# Designing a minibinder against a Nudix hydrolase domain-containing protein

The site on this Nudix hydrolase domain-containing protein posed a mixed chemical problem. Hydrophobic side chains lay among acidic and basic ones, so a binder had to cover a greasy patch while accommodating the charges and exposed backbone around it.

Target sequence: MKIIVTGGAIIRDKLGRILMQRRSDYGDWGLPGGGMEAGESIEETMIREVFEETGLLVKQHELYSVYSGSRMKYRYPDGNEVVFVMFIFHAEADLEGRIAEDDRTLIYNDVNQESLTLEFKFLEEIVIEDVSSVQRPVFEDLKRGLRSEADKAEQL

Starting minibinder, 68 residues: MSFSKPSRSEVGDVLMMIKEGKVDLREYAKTPEGRELLKMLVEILESQGFLRRPRVRQYYEEAKELLQ

Co-folded model of the target and the binder:
């Protein structure tokens, strides 16, 4: 069983919304990111995959969390099984001129145009069941962090 | 004449064209604005791991030569 190391990014807009992508071949929502190539650091993997999938050049990043273990097992449609080790970063990028008139869609001129949808979503709007199974723990953690901050404010 | 500093977004557009082989960097070298864009491109390519791609490296070397 192959182990695949991946790097992905949480990119927020000025309203605190998270950049989400929907891939046509799976129909799920997820964070931009992808697999490590030989010779890359995992930060370089994240930067490259974000650029390839969104057109954004990451300028600052910080590790958020790493996800591994049996829950990161995934079966591709061809029956091949892998286990991911998934590195997730907070990442900043310049969004000037990149937001469509609907004030939600990221403008990206991908010549491949594989029905990729790129939208900024509030964390509260993200339905975890619509997220790729291996990425669901990321959003569970983010939602738990939001609840934890509310708990801290209440204790004052 | 006063010109805006290039945005990271503009540099990203040029890098995408580089990956596709669809850009002539000499056109950028003809103006002060284009030369500033080439400088920023060189800095990004050196710092973020994009030079592992042979085509990107070829354009990088050309950009450096044009900026001399």
């Amino acid at each position: 069983m192959k182990i695949i190391v991946t790097g992905g990014a949480i990119i927020r807009d000025k309203l605190g919304r998270i950049l989400m992508q929907r891939r046509s071949d799976y129909g799920d929502w997820g964070l931009p990111g992808g697999g490590m190539e030989a010779g890359e650091s995992i930060e370089e993997t994240m930067i490259r995959e974000v650029f390839e999938e969104t057109g954004l050049l990451v300028k600052q990043h910080e590790l958020y969390s790493v996800y591994s273990g049996s829950r990161m097992k995934y079966r591709y449609p061809d029956g091949n099984e892998v286990v991911f080790v998934m590195f997730i970063f907070h990442a900043e990028a310049d969004l000037e001129g990149r937001i469509a008139e609907d004030d939600r869609t990221l403008i990206y001129n991908d010549v491949n145009q594989e029905s990729l949808t790129l939208e900024f979503k509030f964390l509260e709007e993200i339905v975890i069941e619509d997220v790729s199974s291996v990425q669901r723990p990321v959003f569970e953690d983010l939602k738990r962090g939001l609840r934890s901050e509310a708990d801290k404010a209440e204790q004052l | 004449m006063s010109f805006s500093k290039p945005s990271r977004s503009e540099v990203g557009d040029v890098l995408m064209m580089i990956k596709e082989g669809k850009v002539d960097l000499r056109e950028y070298a003809k103006t002060p604005e284009g030369r500033e864009l080439l400088k920023m491109l060189v800095e990004i390519l050196e710092s973020q791991g994009f030079l592992r791609r042979p085509r990107v490296r070829q354009y990088y070397e050309e950009a450096k030569e044009l900026l001399q």

Nothing was measured in a lab: the structures and the effect of every mutation were computed. Each round was compared with the parent, meaning the best design up to that point. All mutations were in the binder.

## Round 1: p.Lys19Tyr

With p.Lys19Tyr, in helix 1, computed binding went up sharply. Lys19 had rested against target Phe51 and formed a salt bridge with target Glu52. Tyrosine packed against both and hydrogen-bonded to Glu52. Its ring probably offered a firmer surface than the flexible lysine while still giving the carboxylate a partner. This design became the parent.

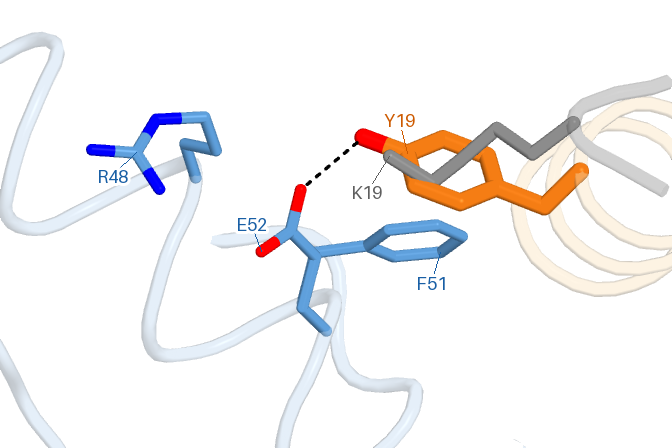
Close-up of p.Lys19Tyr with target Arg48, Phe51 and Glu52, showing the old side chain in gray, the new one in orange and target residues in blue. Dashes in these pictures mark polar contacts in a single prediction; the text goes by what most predictions agree on, which may be fewer bonds.

## Round 2: p.Gln48Lys

The helix 3 mutation p.Gln48Lys came out behind in the prediction and was dropped. Both side chains lay against target Ile47, but only glutamine hydrogen-bonded to the backbone of target Val58. A neutral amide may suit this hydrophobic edge better than a charge.

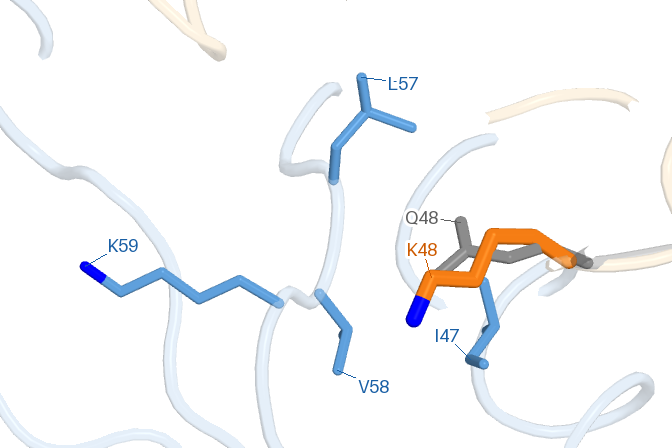
The p.Gln48Lys site with target Ile47, Leu57, Val58 and Lys59.

## Round 3: p.Ile44Phe and p.Arg52Tyr

Together, p.Ile44Phe and p.Arg52Tyr were predicted to be severely damaging, and the parent stayed. In the parent, Ile44 in helix 3 touched target Leu57. The loop residue Arg52 lay along target Gly39 and Glu40, with a hydrogen bond to the Gly39 backbone and a salt bridge to target Glu44. The mutant could not be placed reliably on the target. Crowding by phenylalanine or loss of the arginine's charge could each have been responsible.

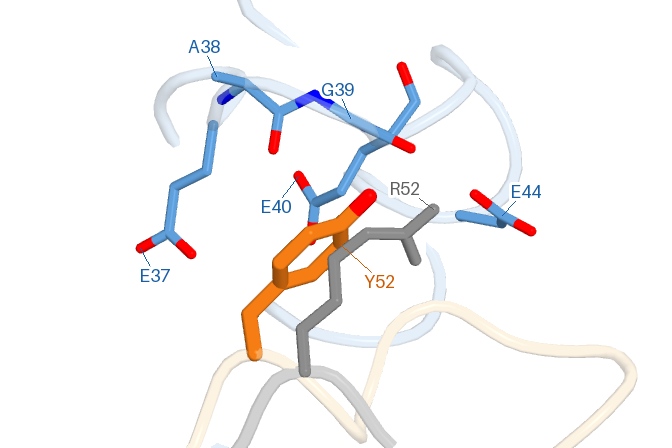
The p.Arg52Tyr site with target Glu37, Ala38, Gly39, Glu40 and Glu44.

## Round 4: p.Tyr19Phe

Computed binding fell steeply with p.Tyr19Phe, so tyrosine was retained. Phenylalanine still packed against target Phe51 and Glu52, but had no hydroxyl to hydrogen-bond to Glu52. This suggested that a ring beside that carboxylate needed a polar group to go with it.

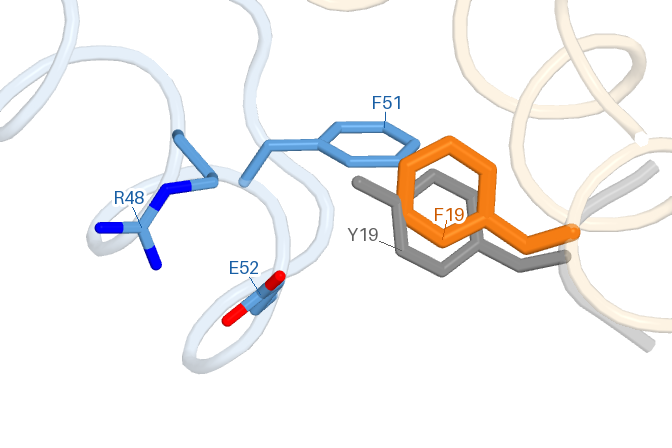
Close-up of p.Tyr19Phe beside target Arg48, Phe51 and Glu52.

## Round 5: p.Arg8Lys

The prediction put p.Arg8Lys, in helix 1, behind the parent, and it was discarded. Lysine kept the arginine's contacts with target Leu57 and Lys59 but lost its hydrogen bond to the target Val58 backbone. Binder Gln48 lost its bond to that backbone too. Keeping the charge was evidently not enough, perhaps because lysine offered nothing in exchange for those bonds.

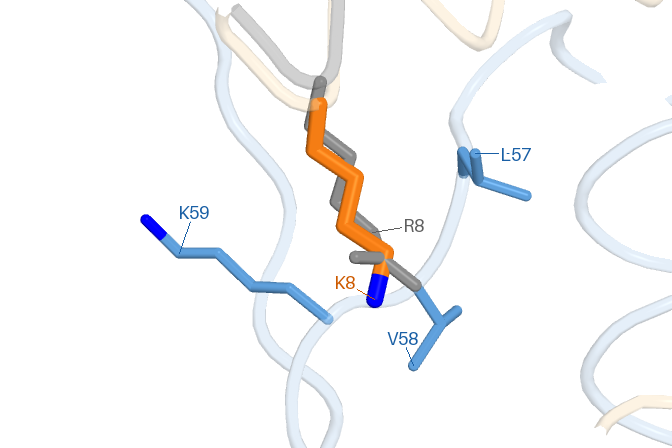
Close-up of p.Arg8Lys beside target Leu57, Val58 and Lys59.

## Round 6: p.Leu15Met and p.Ser47Lys

The pair p.Leu15Met and p.Ser47Lys was predicted to be tolerated, with no clear gain, and was not kept. In helix 1, Met15 preserved the leucine's contact with target Phe51 and also reached target Leu57, as a flexible hydrophobic chain can. In helix 3, Ser47 had only grazed target Glu44, and lysine found no lasting partner.

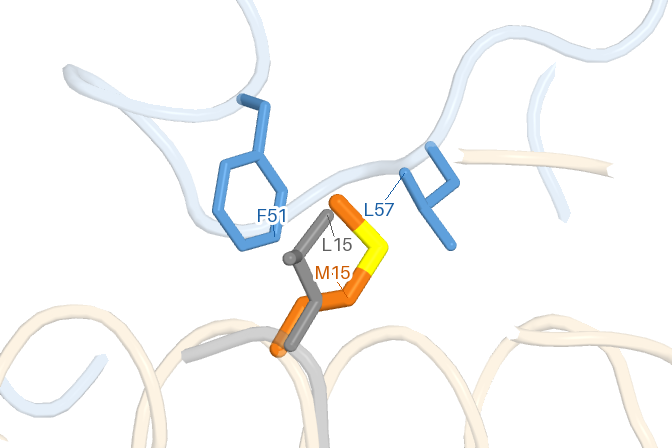
The p.Leu15Met site with target Phe51 and Leu57.

## Round 7: p.Arg53His

Computed binding was essentially unchanged by p.Arg53His, and the parent remained. The loop residue Arg53 had formed salt bridges with target Glu37 and Glu52 while sitting near the like charge of target Arg48. Histidine made no persistent contact. Attraction and repulsion may have roughly cancelled, or these salt bridges may have been worth little.

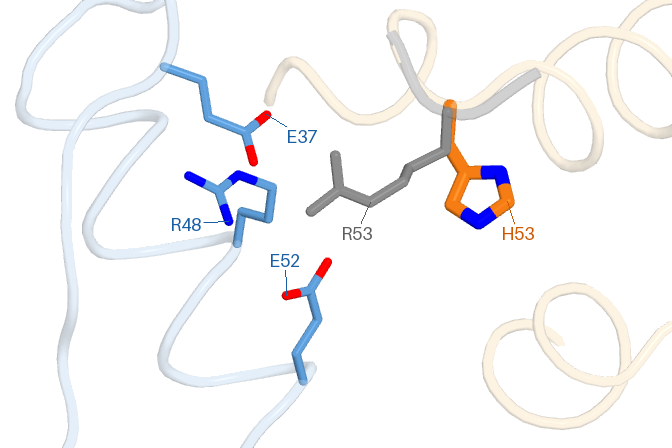
Close-up of p.Arg53His with target Glu37, Arg48 and Glu52.

## Round 8: p.Ser7Thr and p.Arg8Tyr

Combining p.Ser7Thr with p.Arg8Tyr came out ahead in the prediction and gave a new parent. Loop position 7 just brushed target Asp94 before and after. Tyr8 packed along target Leu57, Val58 and Lys59, and its backbone hydrogen-bonded to Asp94. The bonds from binder positions 8 and 48 to the Val58 backbone disappeared, as in round 5. Broader packing and one less positive charge near Lys59 may have compensated here, although neither mutation was tested alone.

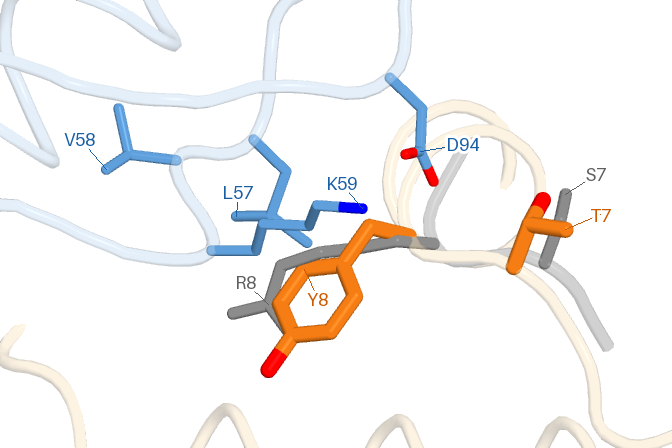
Close-up of p.Arg8Tyr and p.Ser7Thr with target Leu57, Val58, Lys59 and Asp94.

## Round 9: p.Tyr19Phe and p.Arg52Tyr

The prediction placed p.Tyr19Phe with p.Arg52Tyr far behind, and both were discarded. No dependable arrangement of the complex emerged. The mutations removed the hydroxyl that bonded to target Glu52 and the charge that paired with target Glu44. Since p.Tyr19Phe alone had been very damaging in an earlier parent, the cost of replacing Arg52 remained unknown.

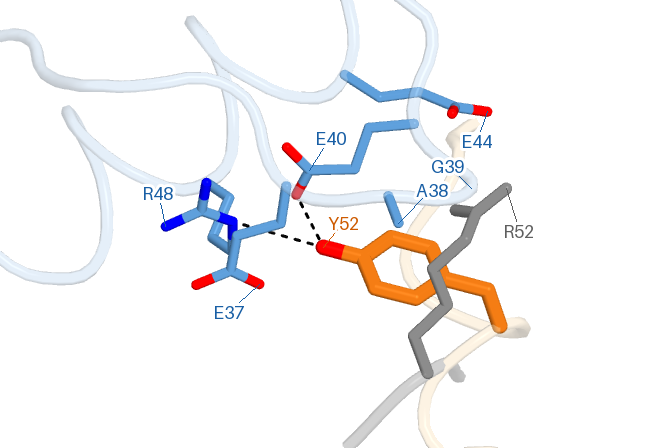
The p.Arg52Tyr site with target Glu37, Ala38, Gly39, Glu40, Glu44 and Arg48.

## Round 10: p.Leu45Val

In helix 3, p.Leu45Val was predicted to be advantageous and was carried forward. Neither side chain made lasting contact with the target, but binder Gln48 regained its hydrogen bond to the target Val58 backbone. The smaller residue may have let the helix settle differently, though the contacts offered no direct explanation.

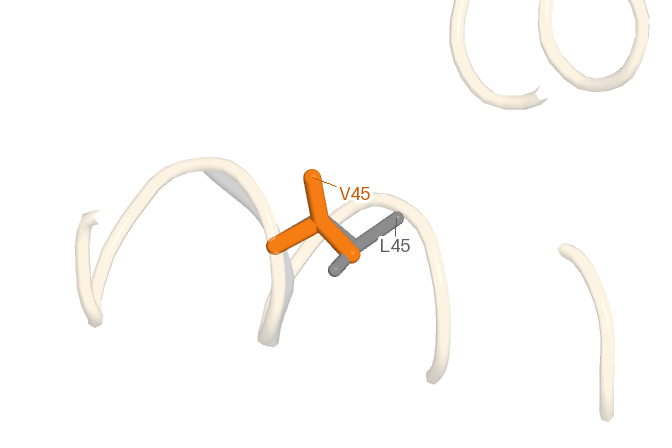
Close-up of p.Leu45Val, with no target residue near enough to be drawn.

## Round 11: p.Thr7Ile and p.Gly12Phe

Computed binding dropped heavily with p.Thr7Ile and p.Gly12Phe, leaving the parent in place. Thr7 had lain at the fringe of target Asp94, and Gly12 in helix 1 had lightly touched target Phe51 and Leu57. The mutant's position on the target was too uncertain to read contacts from. A ring may not have fitted where glycine allowed a close approach, but isoleucine could also have contributed.

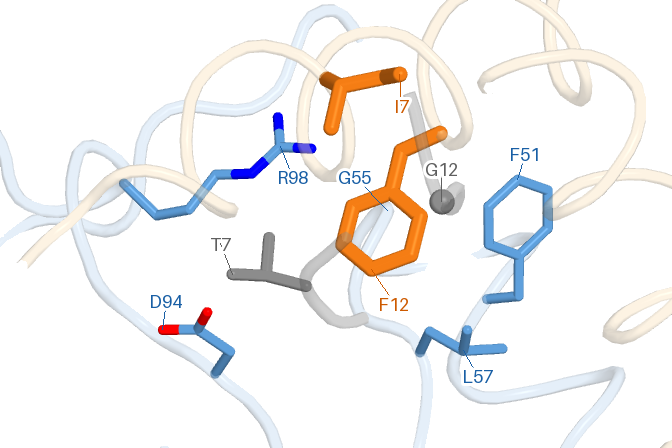
Close-up of p.Gly12Phe and p.Thr7Ile with target Phe51, Gly55, Leu57, Asp94 and Arg98.

## Round 12: p.Phe50Leu

The loop mutation p.Phe50Leu was predicted to be damaging and was not adopted. Phe50 had spanned target Ile47, Arg48, Phe51 and Leu57, whereas leucine reached only Arg48. Binder Ser9 gained a contact with target Asp94, but the smaller side chain apparently left too much of the hydrophobic patch uncovered.

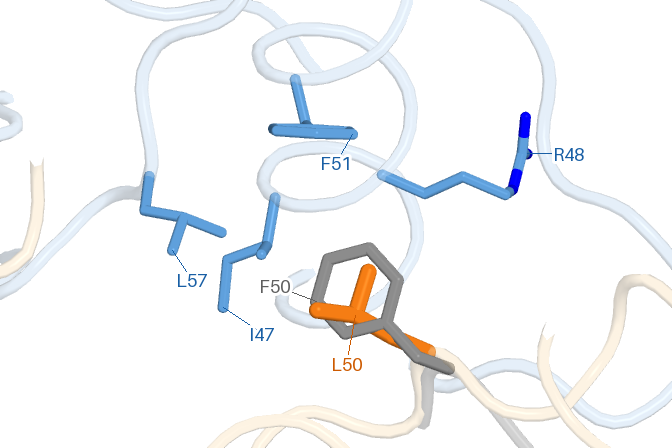
Close-up of p.Phe50Leu with target Ile47, Arg48, Phe51 and Leu57.

## Round 13: p.Gly12Arg and p.Gln48Ser

With p.Gly12Arg and p.Gln48Ser, computed binding went down, and neither was kept. Arg12 reached target Gly55, Leu57 and Arg98 and hydrogen-bonded to the backbones of target Asp94 and Glu96, but brought its charge close to that of Arg98. Binder Ser9 lost its bonds to Arg98, and binder Tyr8 its packing on target Val58. Ser48 only skimmed target Glu44 and Ile47, without glutamine's bond to Val58. The new contacts seemed not to repay the losses, and the blame could not be divided.

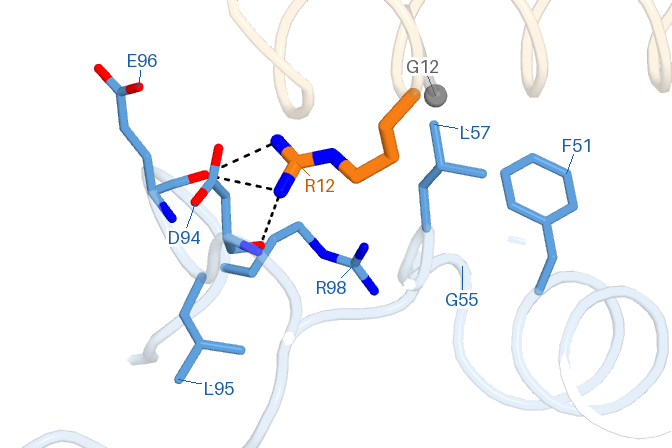
The p.Gly12Arg site with target Phe51, Gly55, Leu57, Asp94, Leu95, Glu96 and Arg98.

## Round 14: p.Ser47Arg and p.Arg53Lys

The design carrying p.Ser47Arg and p.Arg53Lys came out ahead in the prediction and became the parent. Arg47, like serine, made only glancing contact with target Glu44. Lys53 kept the salt bridges to target Glu37 and Glu52 and now packed against target Arg48, despite their like charges. The backbone of binder Ser9 gained a hydrogen bond to target Asp94. These modest changes did not reveal which mutation mattered.

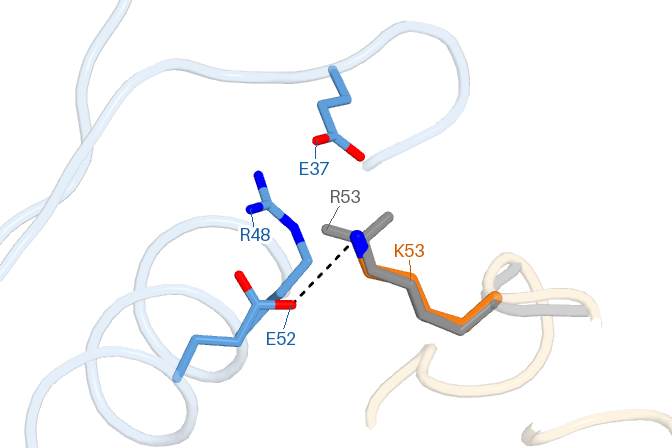
The p.Arg53Lys site with target Glu37, Arg48 and Glu52.

## Round 15: p.Tyr19Arg

For p.Tyr19Arg, computed binding went down, so the parent stood. Arginine could in principle pair with target Glu52, yet it held no stable contact with that residue or with target Phe51. Binder Lys53 also stopped packing against target Arg48. A flexible cation again seemed a poor substitute for the tyrosine ring.

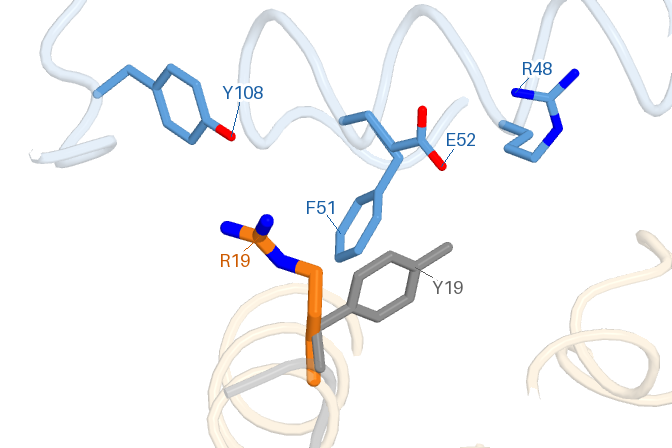
Close-up of p.Tyr19Arg with target Arg48, Phe51, Glu52 and Tyr108.

## Round 16: p.Tyr19Gly

The mutation p.Tyr19Gly fell behind in the prediction and was dropped. Without a side chain, the position lost its packing on target Phe51 and Glu52 and its hydrogen bond. Glycine may also have loosened helix 1. The contacts did not explain why phenylalanine had cost more, though that comparison used a different parent.

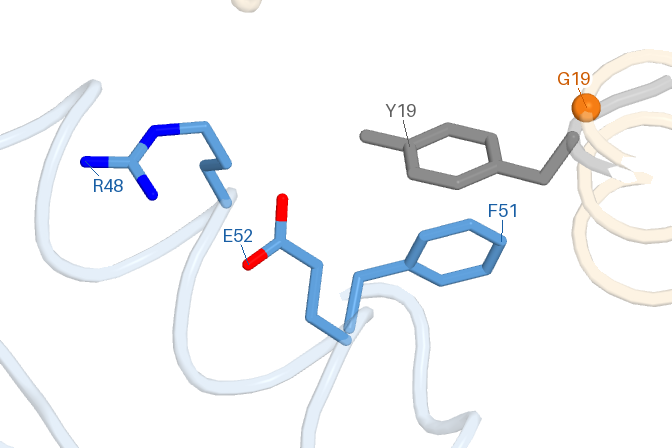
Close-up of p.Tyr19Gly with target Arg48, Phe51, Glu52 and Tyr108.

## The final design

The best design came from round 14 and carried p.Ser7Thr, p.Arg8Tyr, p.Lys19Tyr, p.Leu45Val, p.Ser47Arg and p.Arg53Lys. It came out far ahead of the start in the prediction, with a confidently modelled interface.

Final sequence: MSFSKPTYSEVGDVLMMIYEGKVDLREYAKTPEGRELLKMLVEIVERQGFLRKPRVRQYYEEAKELLQ

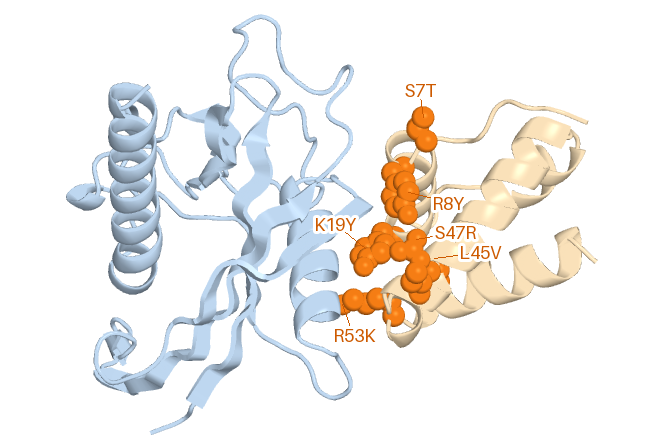
The whole final complex, with the target in pale blue, the binder in pale orange and side chains that differ from the start as orange spheres.

## What this target wanted from a binder

The predictions favored broad coverage of target Ile47, Phe51 and Leu57. Binder Phe50 spanned all three and did better than leucine, with hydrophobic support from binder Val11, Leu15, Met16 and Ile44. At binder position 19, tyrosine beat every alternative tried, apparently by combining a ring for target Phe51 with a hydroxyl for target Glu52.

Around this core, the predictions favored binder Tyr8, introduced with Thr7, along target Leu57 to Lys59, and the amide of binder Gln48 at the target Val58 backbone. Valine was preferred to leucine at binder position 45, away from the contact surface. Binder Ser9 and Asp13 engaged target Arg98 but were never varied. Binder Arg52 and Lys53 faced target glutamates, although position 53 tolerated losing its salt bridges.

The predictions argued against removing the ring or hydroxyl of binder Tyr19, shrinking binder Phe50, and placing lysine at binder position 8 or 48. Large residues at binder position 12, phenylalanine at 44 and tyrosine at 52 also warranted caution, but each appeared only alongside another mutation.